Designing a minibinder for a Legionellales cyclic nucleotide-binding domain

Target sequence: MIINHLNPIEIMPIIDSIMLFTSLDEHEKDLIASRCHFLDLPADTKVIEQGEIADTFHAIVYGRVIISIKSQSQGWVRAGMMSAGNVFGEIAIIKNIPRIARVTTYTSCRFLTINSHDFLEIYHYFSAKARDNIQLIIAKRLEQSKYYTNL

Starting binder, 91 residues: KSFFSYYSPEELRVLARFIRENFGDEVDVDEDSSPEELARAVRELVRSGHADELAEFFDKSAVFSNYFFPIGVLDSEEEQEAVFDYFRRNQ

Predicted complex (target, then binder):
Amino acid sequence: MIINHLNPIEIMPIIDSIMLFTSLDEHEKDLIASRCHFLDLPADTKVIEQGEIADTFHAIVYGRVIISIKSQSQGWVRAGMMSAGNVFGEIAIIKNIPRIARVTTYTSCRFLTINSHDFLEIYHYFSAKARDNIQLIIAKRLEQSKYYTNL
Amino acid sequence: KSFFSYYSPEELRVLARFIRENFGDEVDVDEDSSPEELARAVRELVRSGHADELAEFFDKSAVFSNYFFPIGVLDSEEEQEAVFDYFRRNQ
Repeated sequence: MIINHLNPIEIMPIIDSIMLFTSLDEHEKDLIASRCHFLDLPADTKVIEQGEIADTFHAIVYGRVIISIKSQSQGWVRAGMMSAGNVFGEIAIIKNIPRIARVTTYTSCRFLTINSHDFLEIYHYFSAKARDNIQLIIAKRLEQSKYYTNL
Repeated sequence: KSFFSYYSPEELRVLARFIRENFGDEVDVDEDSSPEELARAVRELVRSGHADELAEFFDKSAVFSNYFFPIGVLDSEEEQEAVFDYFRRNQ
């Protein structure tokens, strides 16, 4: 597990590649850049566990992760796979609820990370338009997670 | 109660159109197909050897940018592994 610091020239293109942040203006992206860290993990590594208290937001810089959810009747179900440009861990932080899924690396991955406290501060600093867009994405992901939970 | 029941009508139409245009001779779906019919078609196409094409479609489609491949629609670990194999090769 390695935490890397990148210079500002390297950070902004990465932030621009993250889909959740496409509605953000340059000032909002500067806030992300000032608070983020980088984490490299090998394949087959658990990144977050369902039911735990959220401590970190993750955006995928490269690699693939698997999303798994504990169902009511079928045990652990693989709900999906995410790749570069996607994010996870935002729901638990923004909604102040336990992690709703398990996330494991499928390949070696690099993540842009923000601790939960910093992410919440930045989120509340965002414009109402940016927050509304993020809430719509969250709502859709919550609906999909309910499907797998109820299996 | 299909996974695709949580997709928007626009997302379902885009998926249905992709399947009809590329695999219409193997499965019978259209823009009016139910979420359950689309889920069955995706499973049948993976079983018949089209995992790469489906994985690429979901991975690269702008409509599904927040939803890579819906692995949970597949019934078996073997089917899921066929999709994972694509992503392993296309890191």

The site on this cyclic nucleotide-binding domain-containing protein includes a helix running through Lys140, Gln144 and Tyr148, strands bearing Ile66, Ile67 and Arg78 to Met82, and loops bearing Arg64, Ser83 and Tyr106. All structures and binding outcomes here are computed, not measured. Every replacement is in the binder, and each design is built on and compared with the incumbent, the best so far.

1. Q: Binder Ile71, in a loop, rests on target Arg78, Ala79 and Gly80. What's the verdict on I71L? A: Neutral, with predicted binding unchanged. Leucine keeps Arg78 and Gly80 but not Ala79, and the two similarly sized hydrophobic side chains seem interchangeable for now. The starting binder remains the incumbent.

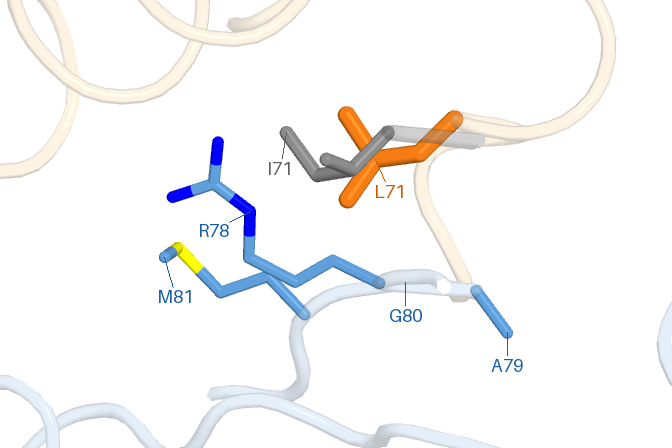
I71L beside target Arg78 to Met81, with the old side chain gray, the new one orange and target residues blue. The close-ups each come from a single predicted structure, whose polar contacts are dashed; the text counts only contacts that most of the models share.

2. Q: Glu11, in the binder's first helix, forms a salt bridge with target Lys140. Does E11N strengthen binding? A: No, predicted binding gets weaker, and the binder cannot be placed reliably. Shorter, uncharged asparagine probably gives up a useful attraction to the lysine. Glu11 stays.

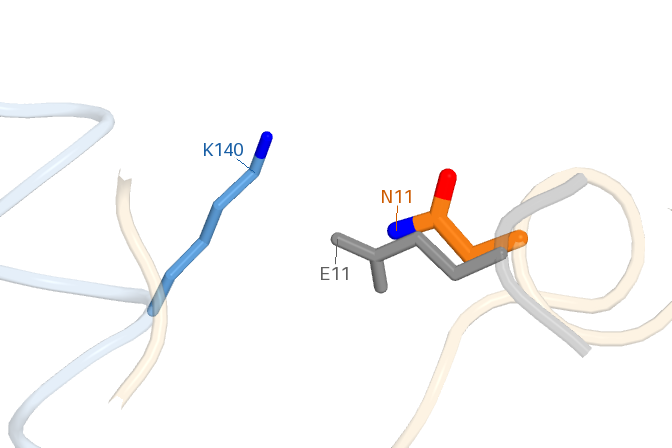
E11N beside target Lys140.

3. Q: Asp59, in the binder's third helix, has a salt bridge to target Arg64 and a hydrogen bond to target Ser83. Does D59K make the binder stickier? A: No, it is predicted to be less sticky, and its position is uncertain. A positive lysine would plausibly repel Arg64. Asp59 stays.

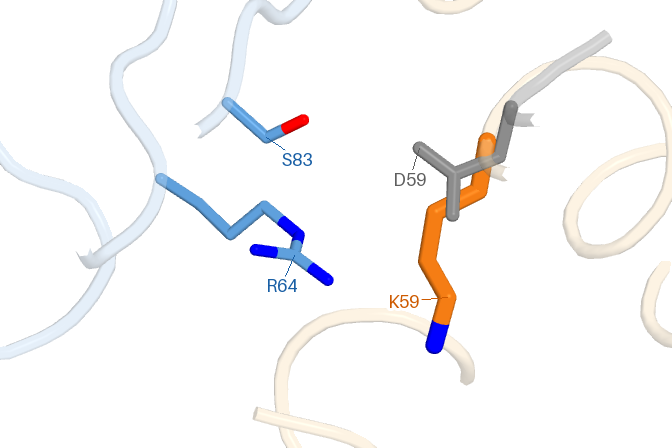
D59K beside target Arg64 and Ser83.

4. Q: Binder Pro70, in a loop, grazes target Ala79, while Phe87, in the fourth helix, lies against target Arg64 and Met81. What's the verdict on P70W with F87Y? A: Favourable: predicted binding improves. Trp70 makes no lasting target contact, while Tyr87 keeps both partners and adds a hydrogen bond involving the backbone with Arg64. Binder Phe68 and Ile71 also shift their contacts, so neither replacement can take sole credit. Both enter the incumbent.

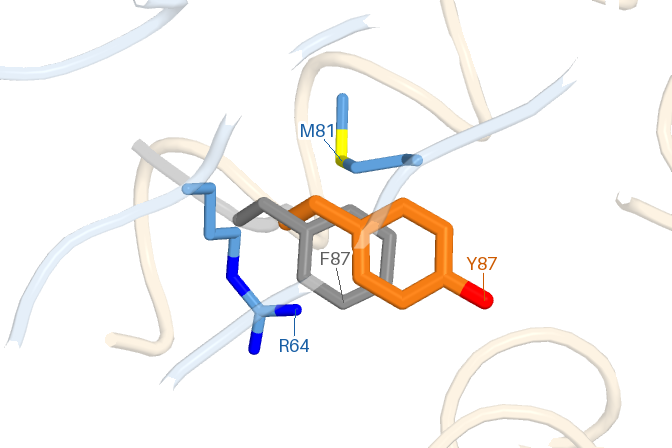
F87Y beside target Arg64 and Met81.

5. Q: Phe84, in the binder's fourth helix, touches target Ile66, Arg78, Met81 and Tyr106, with a backbone hydrogen bond to the last. Does F84L strengthen binding? A: No, modelled binding weakens. Leucine keeps all those contacts, so they do not explain the result, though packing shifts at binder Tyr6, Phe68 and Phe69. The incumbent stands.

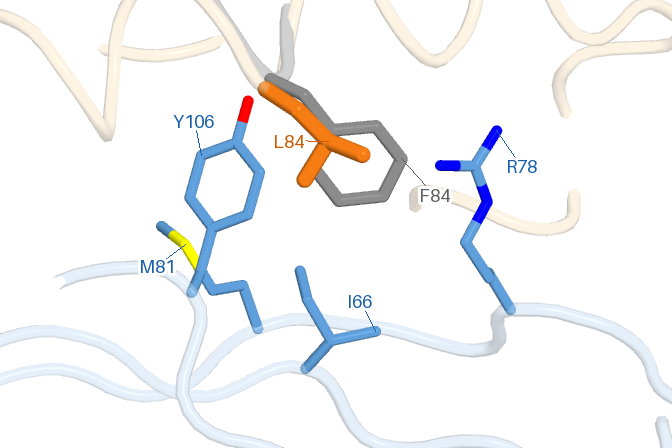
F84L beside target Ile66, Arg78, Met81 and Tyr106.

6. Q: Glu77, in the same binder helix, only brushes target Arg78. Does E77D make the binder stickier? A: No, it is predicted to be about equally sticky. The shorter aspartate has no persistent target partner, suggesting that the original contact matters little. Glu77 stays.

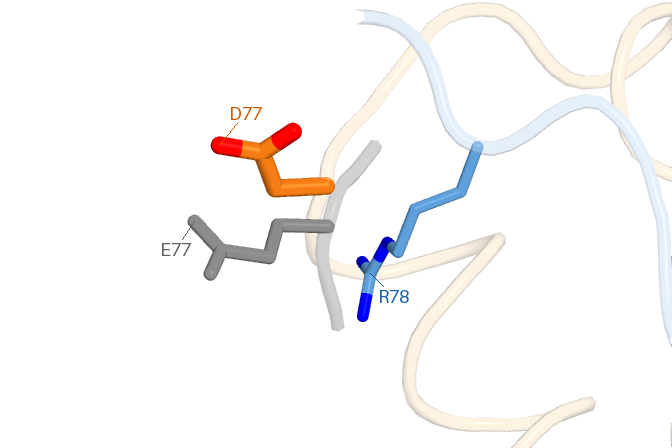
E77D beside target Arg78.

7. Q: Binder Phe69, in a loop, lies on target Gly80 and Met81 and makes backbone hydrogen bonds with target Ala79 and Tyr148. What's the verdict on F69I? A: Unfavourable, with weaker predicted binding. Isoleucine retains Gly80 and Tyr148 but loses Met81 and Ala79. Its smaller, branched side chain probably covers this surface less well than a flat ring. Phe69 stays.

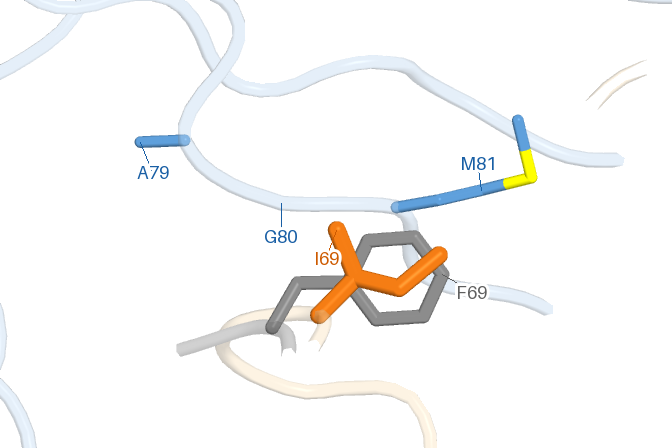
F69I beside target Ala79, Gly80 and Met81.

8. Q: Phe3, in the binder's opening loop, nestles against target Gln144, Tyr147 and Tyr148, while Asp59 pairs with target Arg64. Does F3W with D59S strengthen binding? A: No, predicted binding gets far weaker, and no dependable arrangement emerges. Tryptophan may crowd the target helix and serine lacks the charge to attract Arg64, but their effects cannot be separated. Neither is kept.

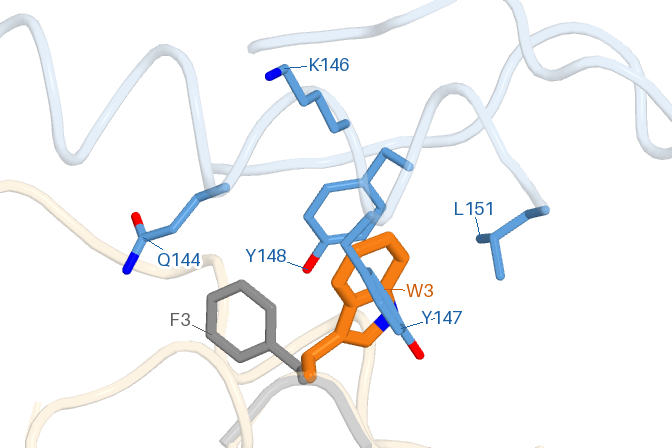
F3W, laid onto the earlier design's pose, beside target Gln144, Lys146, Tyr147, Tyr148 and Leu151.

9. Q: Binder loop residues Gly72 and Asn90 make backbone hydrogen bonds with target Tyr148 and Arg64, respectively. Does G72F with N90L make the binder stickier? A: No, it is predicted to be far less sticky, with no trustworthy placement. A ring may not fit where glycine sits, and leucine removes a polar side chain near Arg64. Either could be responsible, and both are dropped.

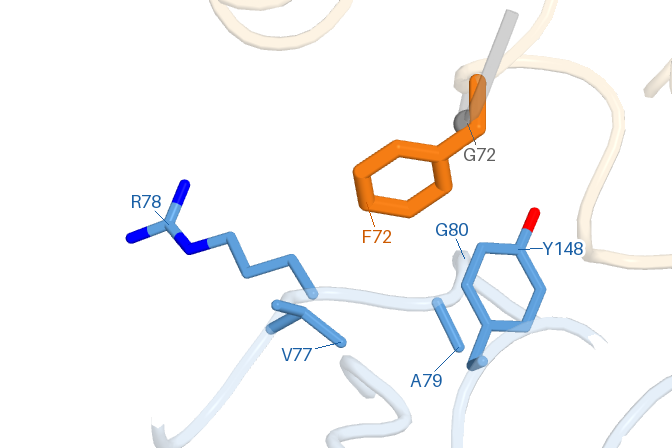
G72F beside target Val77 to Gly80 and Tyr148.

10. Q: Binder Phe3 sits on target Gln144, Tyr147 and Tyr148, and Asp85, in the fourth helix, just reaches target Tyr106. What's the verdict on F3T with D85I? A: Unfavourable, with far weaker predicted binding and an unresolved position on the target. Threonine may be too small and polar to cover the tyrosines, though Ile85 could also contribute. The incumbent stands.

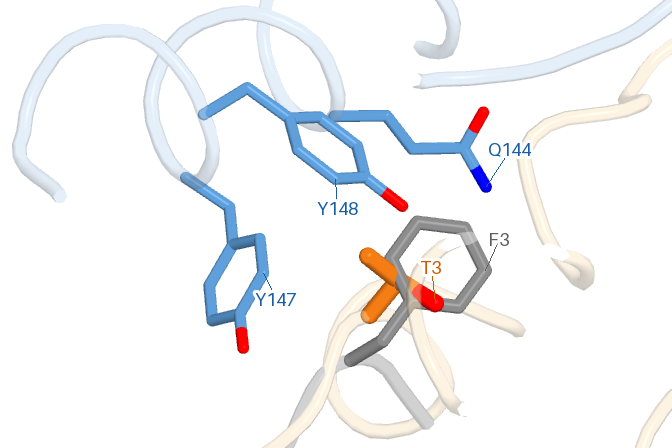
F3T beside target Gln144, Tyr147 and Tyr148.

11. Q: With binder Phe3 on those same target residues, does F3L alone strengthen binding? A: No, predicted binding stays about the same. Leucine loses Gln144 but still covers Tyr147 and Tyr148, while binder Phe69 loses its bond to target Ala79. Hydrophobic cover of the tyrosines apparently matters more than having a ring. Phe3 stays.

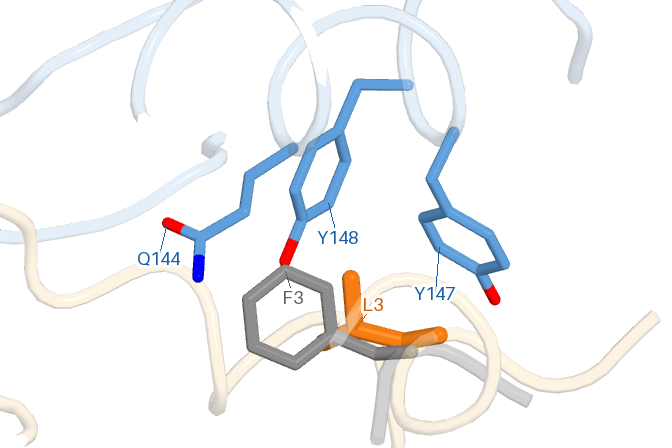
F3L beside target Gln144, Tyr147 and Tyr148.

12. Q: Binder Phe3 meets target Gln144, Tyr147 and Tyr148, and Glu81, in the fourth helix, forms a salt bridge with target Arg78. Does F3Y with E81K make the binder stickier? A: No, the model has it less sticky. Tyr3 touches only Gln144, and Lys81 finds no stable partner. Lost tyrosine packing, the reversed charge near Arg78, or both could account for this. Neither is kept.

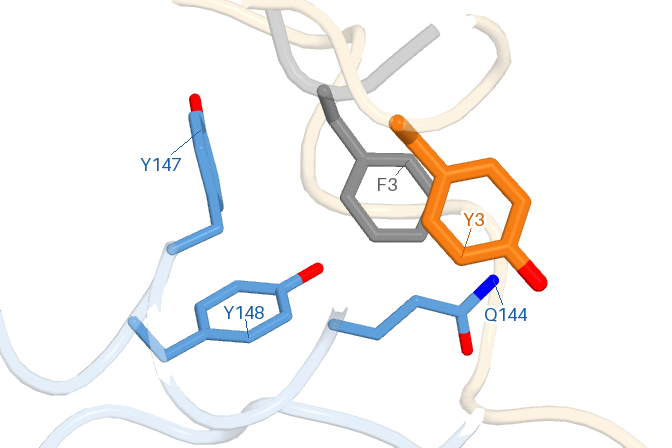
F3Y beside target Gln144, Tyr147 and Tyr148.

13. Q: Binder Phe68, in a loop, contacts target Ile67, Ile69, Ala79, Arg141, Gln144 and Ser145, with a backbone hydrogen bond to Gln144. What's the verdict on F68P? A: Very favourable: predicted binding improves greatly. Proline packs only against target Met82, but binder Phe69 picks up target Ile67 and Arg141 while giving up Ala79 and Gly80. Binder Asp59 also regains target Ser83. Proline may stiffen the loop and let the neighbouring ring occupy the vacated space. F68P enters the incumbent.

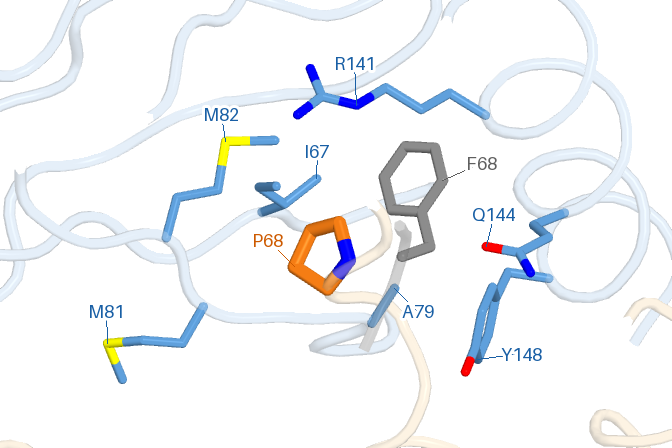
F68P beside target Ile67, Ala79, Met81, Met82, Arg141, Gln144 and Tyr148.

14. Q: Binder Ile71 now touches just target Gly80, and Phe84 rests on target Ile66, Arg78, Met81 and Tyr106. Does I71L with F84L strengthen binding? A: Yes, it strengthens predicted binding. Leu71 adds Arg78 and a backbone-to-backbone hydrogen bond with Ala79, while Leu84 releases Arg78. Binder Asp59 and Tyr87 lose their polar bonds to target Arg64. Earlier, I71L alone was neutral and F84L unfavourable, so the gain probably depends on their pairing or on the reshaped loop. Both enter the incumbent.

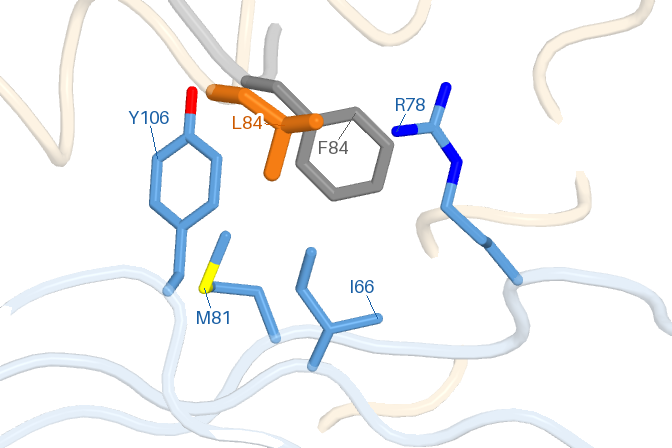
F84L beside target Ile66, Arg78, Met81 and Tyr106.

15. Q: Asp25 and Ser48, in the binder's first and second helices, have no consistent target contact. Does D25I with S48R make the binder stickier? A: No, about equally sticky in the prediction. Neither new residue engages the target, which likely explains the lack of effect. The incumbent stands.

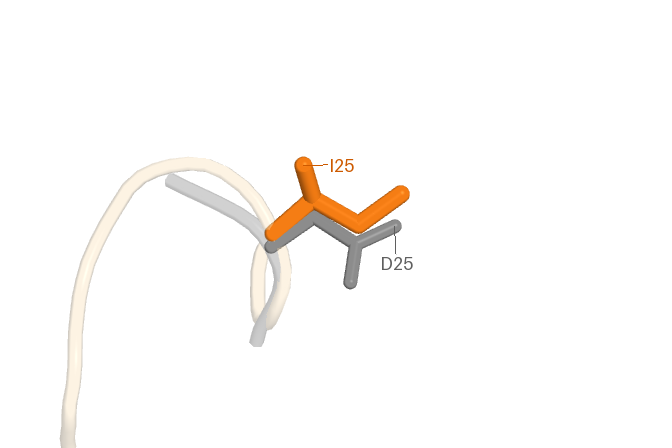
D25I, with no target residue close enough to be drawn.

16. Q: Binder Tyr7, in the opening loop, leans on target Lys140 and Gln144 and hydrogen-bonds to the latter. What's the verdict on Y7W? A: Unfavourable, with weaker computed binding. Tryptophan still touches Gln144 but loses Lys140 and the hydrogen bond, probably because it is bulkier and has no hydroxyl. Binder Gly72 also loses a backbone bond to target Arg78. Tyr7 stays.

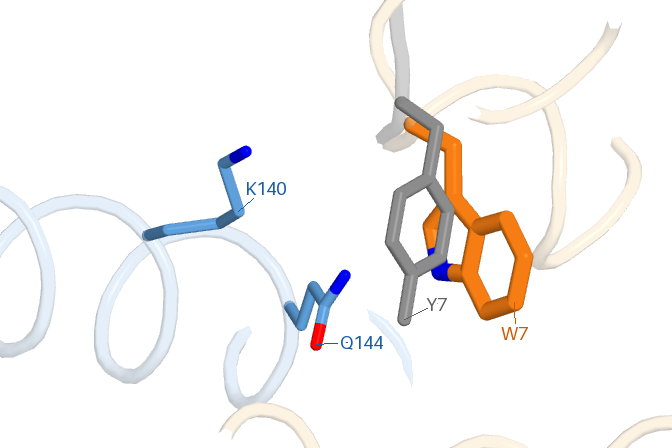
Y7W beside target Lys140 and Gln144.

The best overall is design 14, carrying F68P, P70W, I71L, F84L and F87Y. Its interface is confidently modelled, and its predicted binding is far stronger than the starting binder's.

Final sequence: KSFFSYYSPEELRVLARFIRENFGDEVDVDEDSSPEELARAVRELVRSGHADELAEFFDKSAVFSNYPFWLGVLDSEEEQEAVLDYYRRNQ

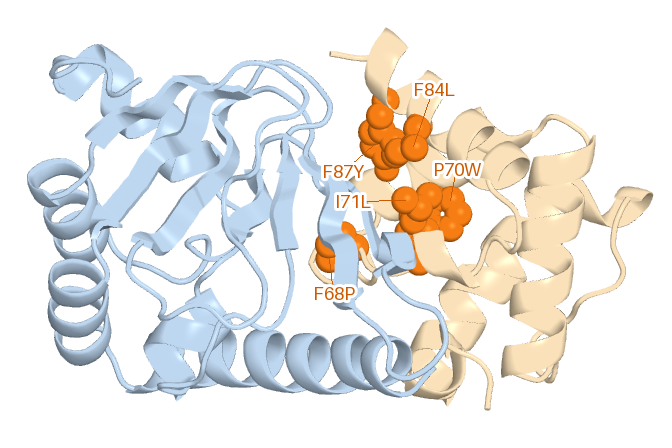
The final complex, with the target pale blue, the binder pale orange and side chains that differ from the start as orange spheres.

What does this target want from a binder? Along the target helix, the predictions favor phenylalanine or leucine at binder position 3 to cover Tyr147 and Tyr148, Tyr7 against Lys140 and Gln144, and an acidic Glu11 facing Lys140.

Across the target strands, they favor a loop with rigid Pro68, aromatic Phe69 and Leu71, with Gly72 left small for backbone bonding. Binder Leu84 and Tyr87 supply packing around target Met81, although Leu84 is favored only in the company of Pro68 and Leu71. Binder Asp59 and Glu81 keep negative charge near target Arg64 and Arg78.

The predictions argue against removing the charge at binder position 11, putting lysine at 59, or using isoleucine at 69 or tryptophan at 7. Lysine at 81, bulk at 72, leucine at 90, and threonine, tyrosine or tryptophan at 3 are also suspect, though each appears only alongside another replacement.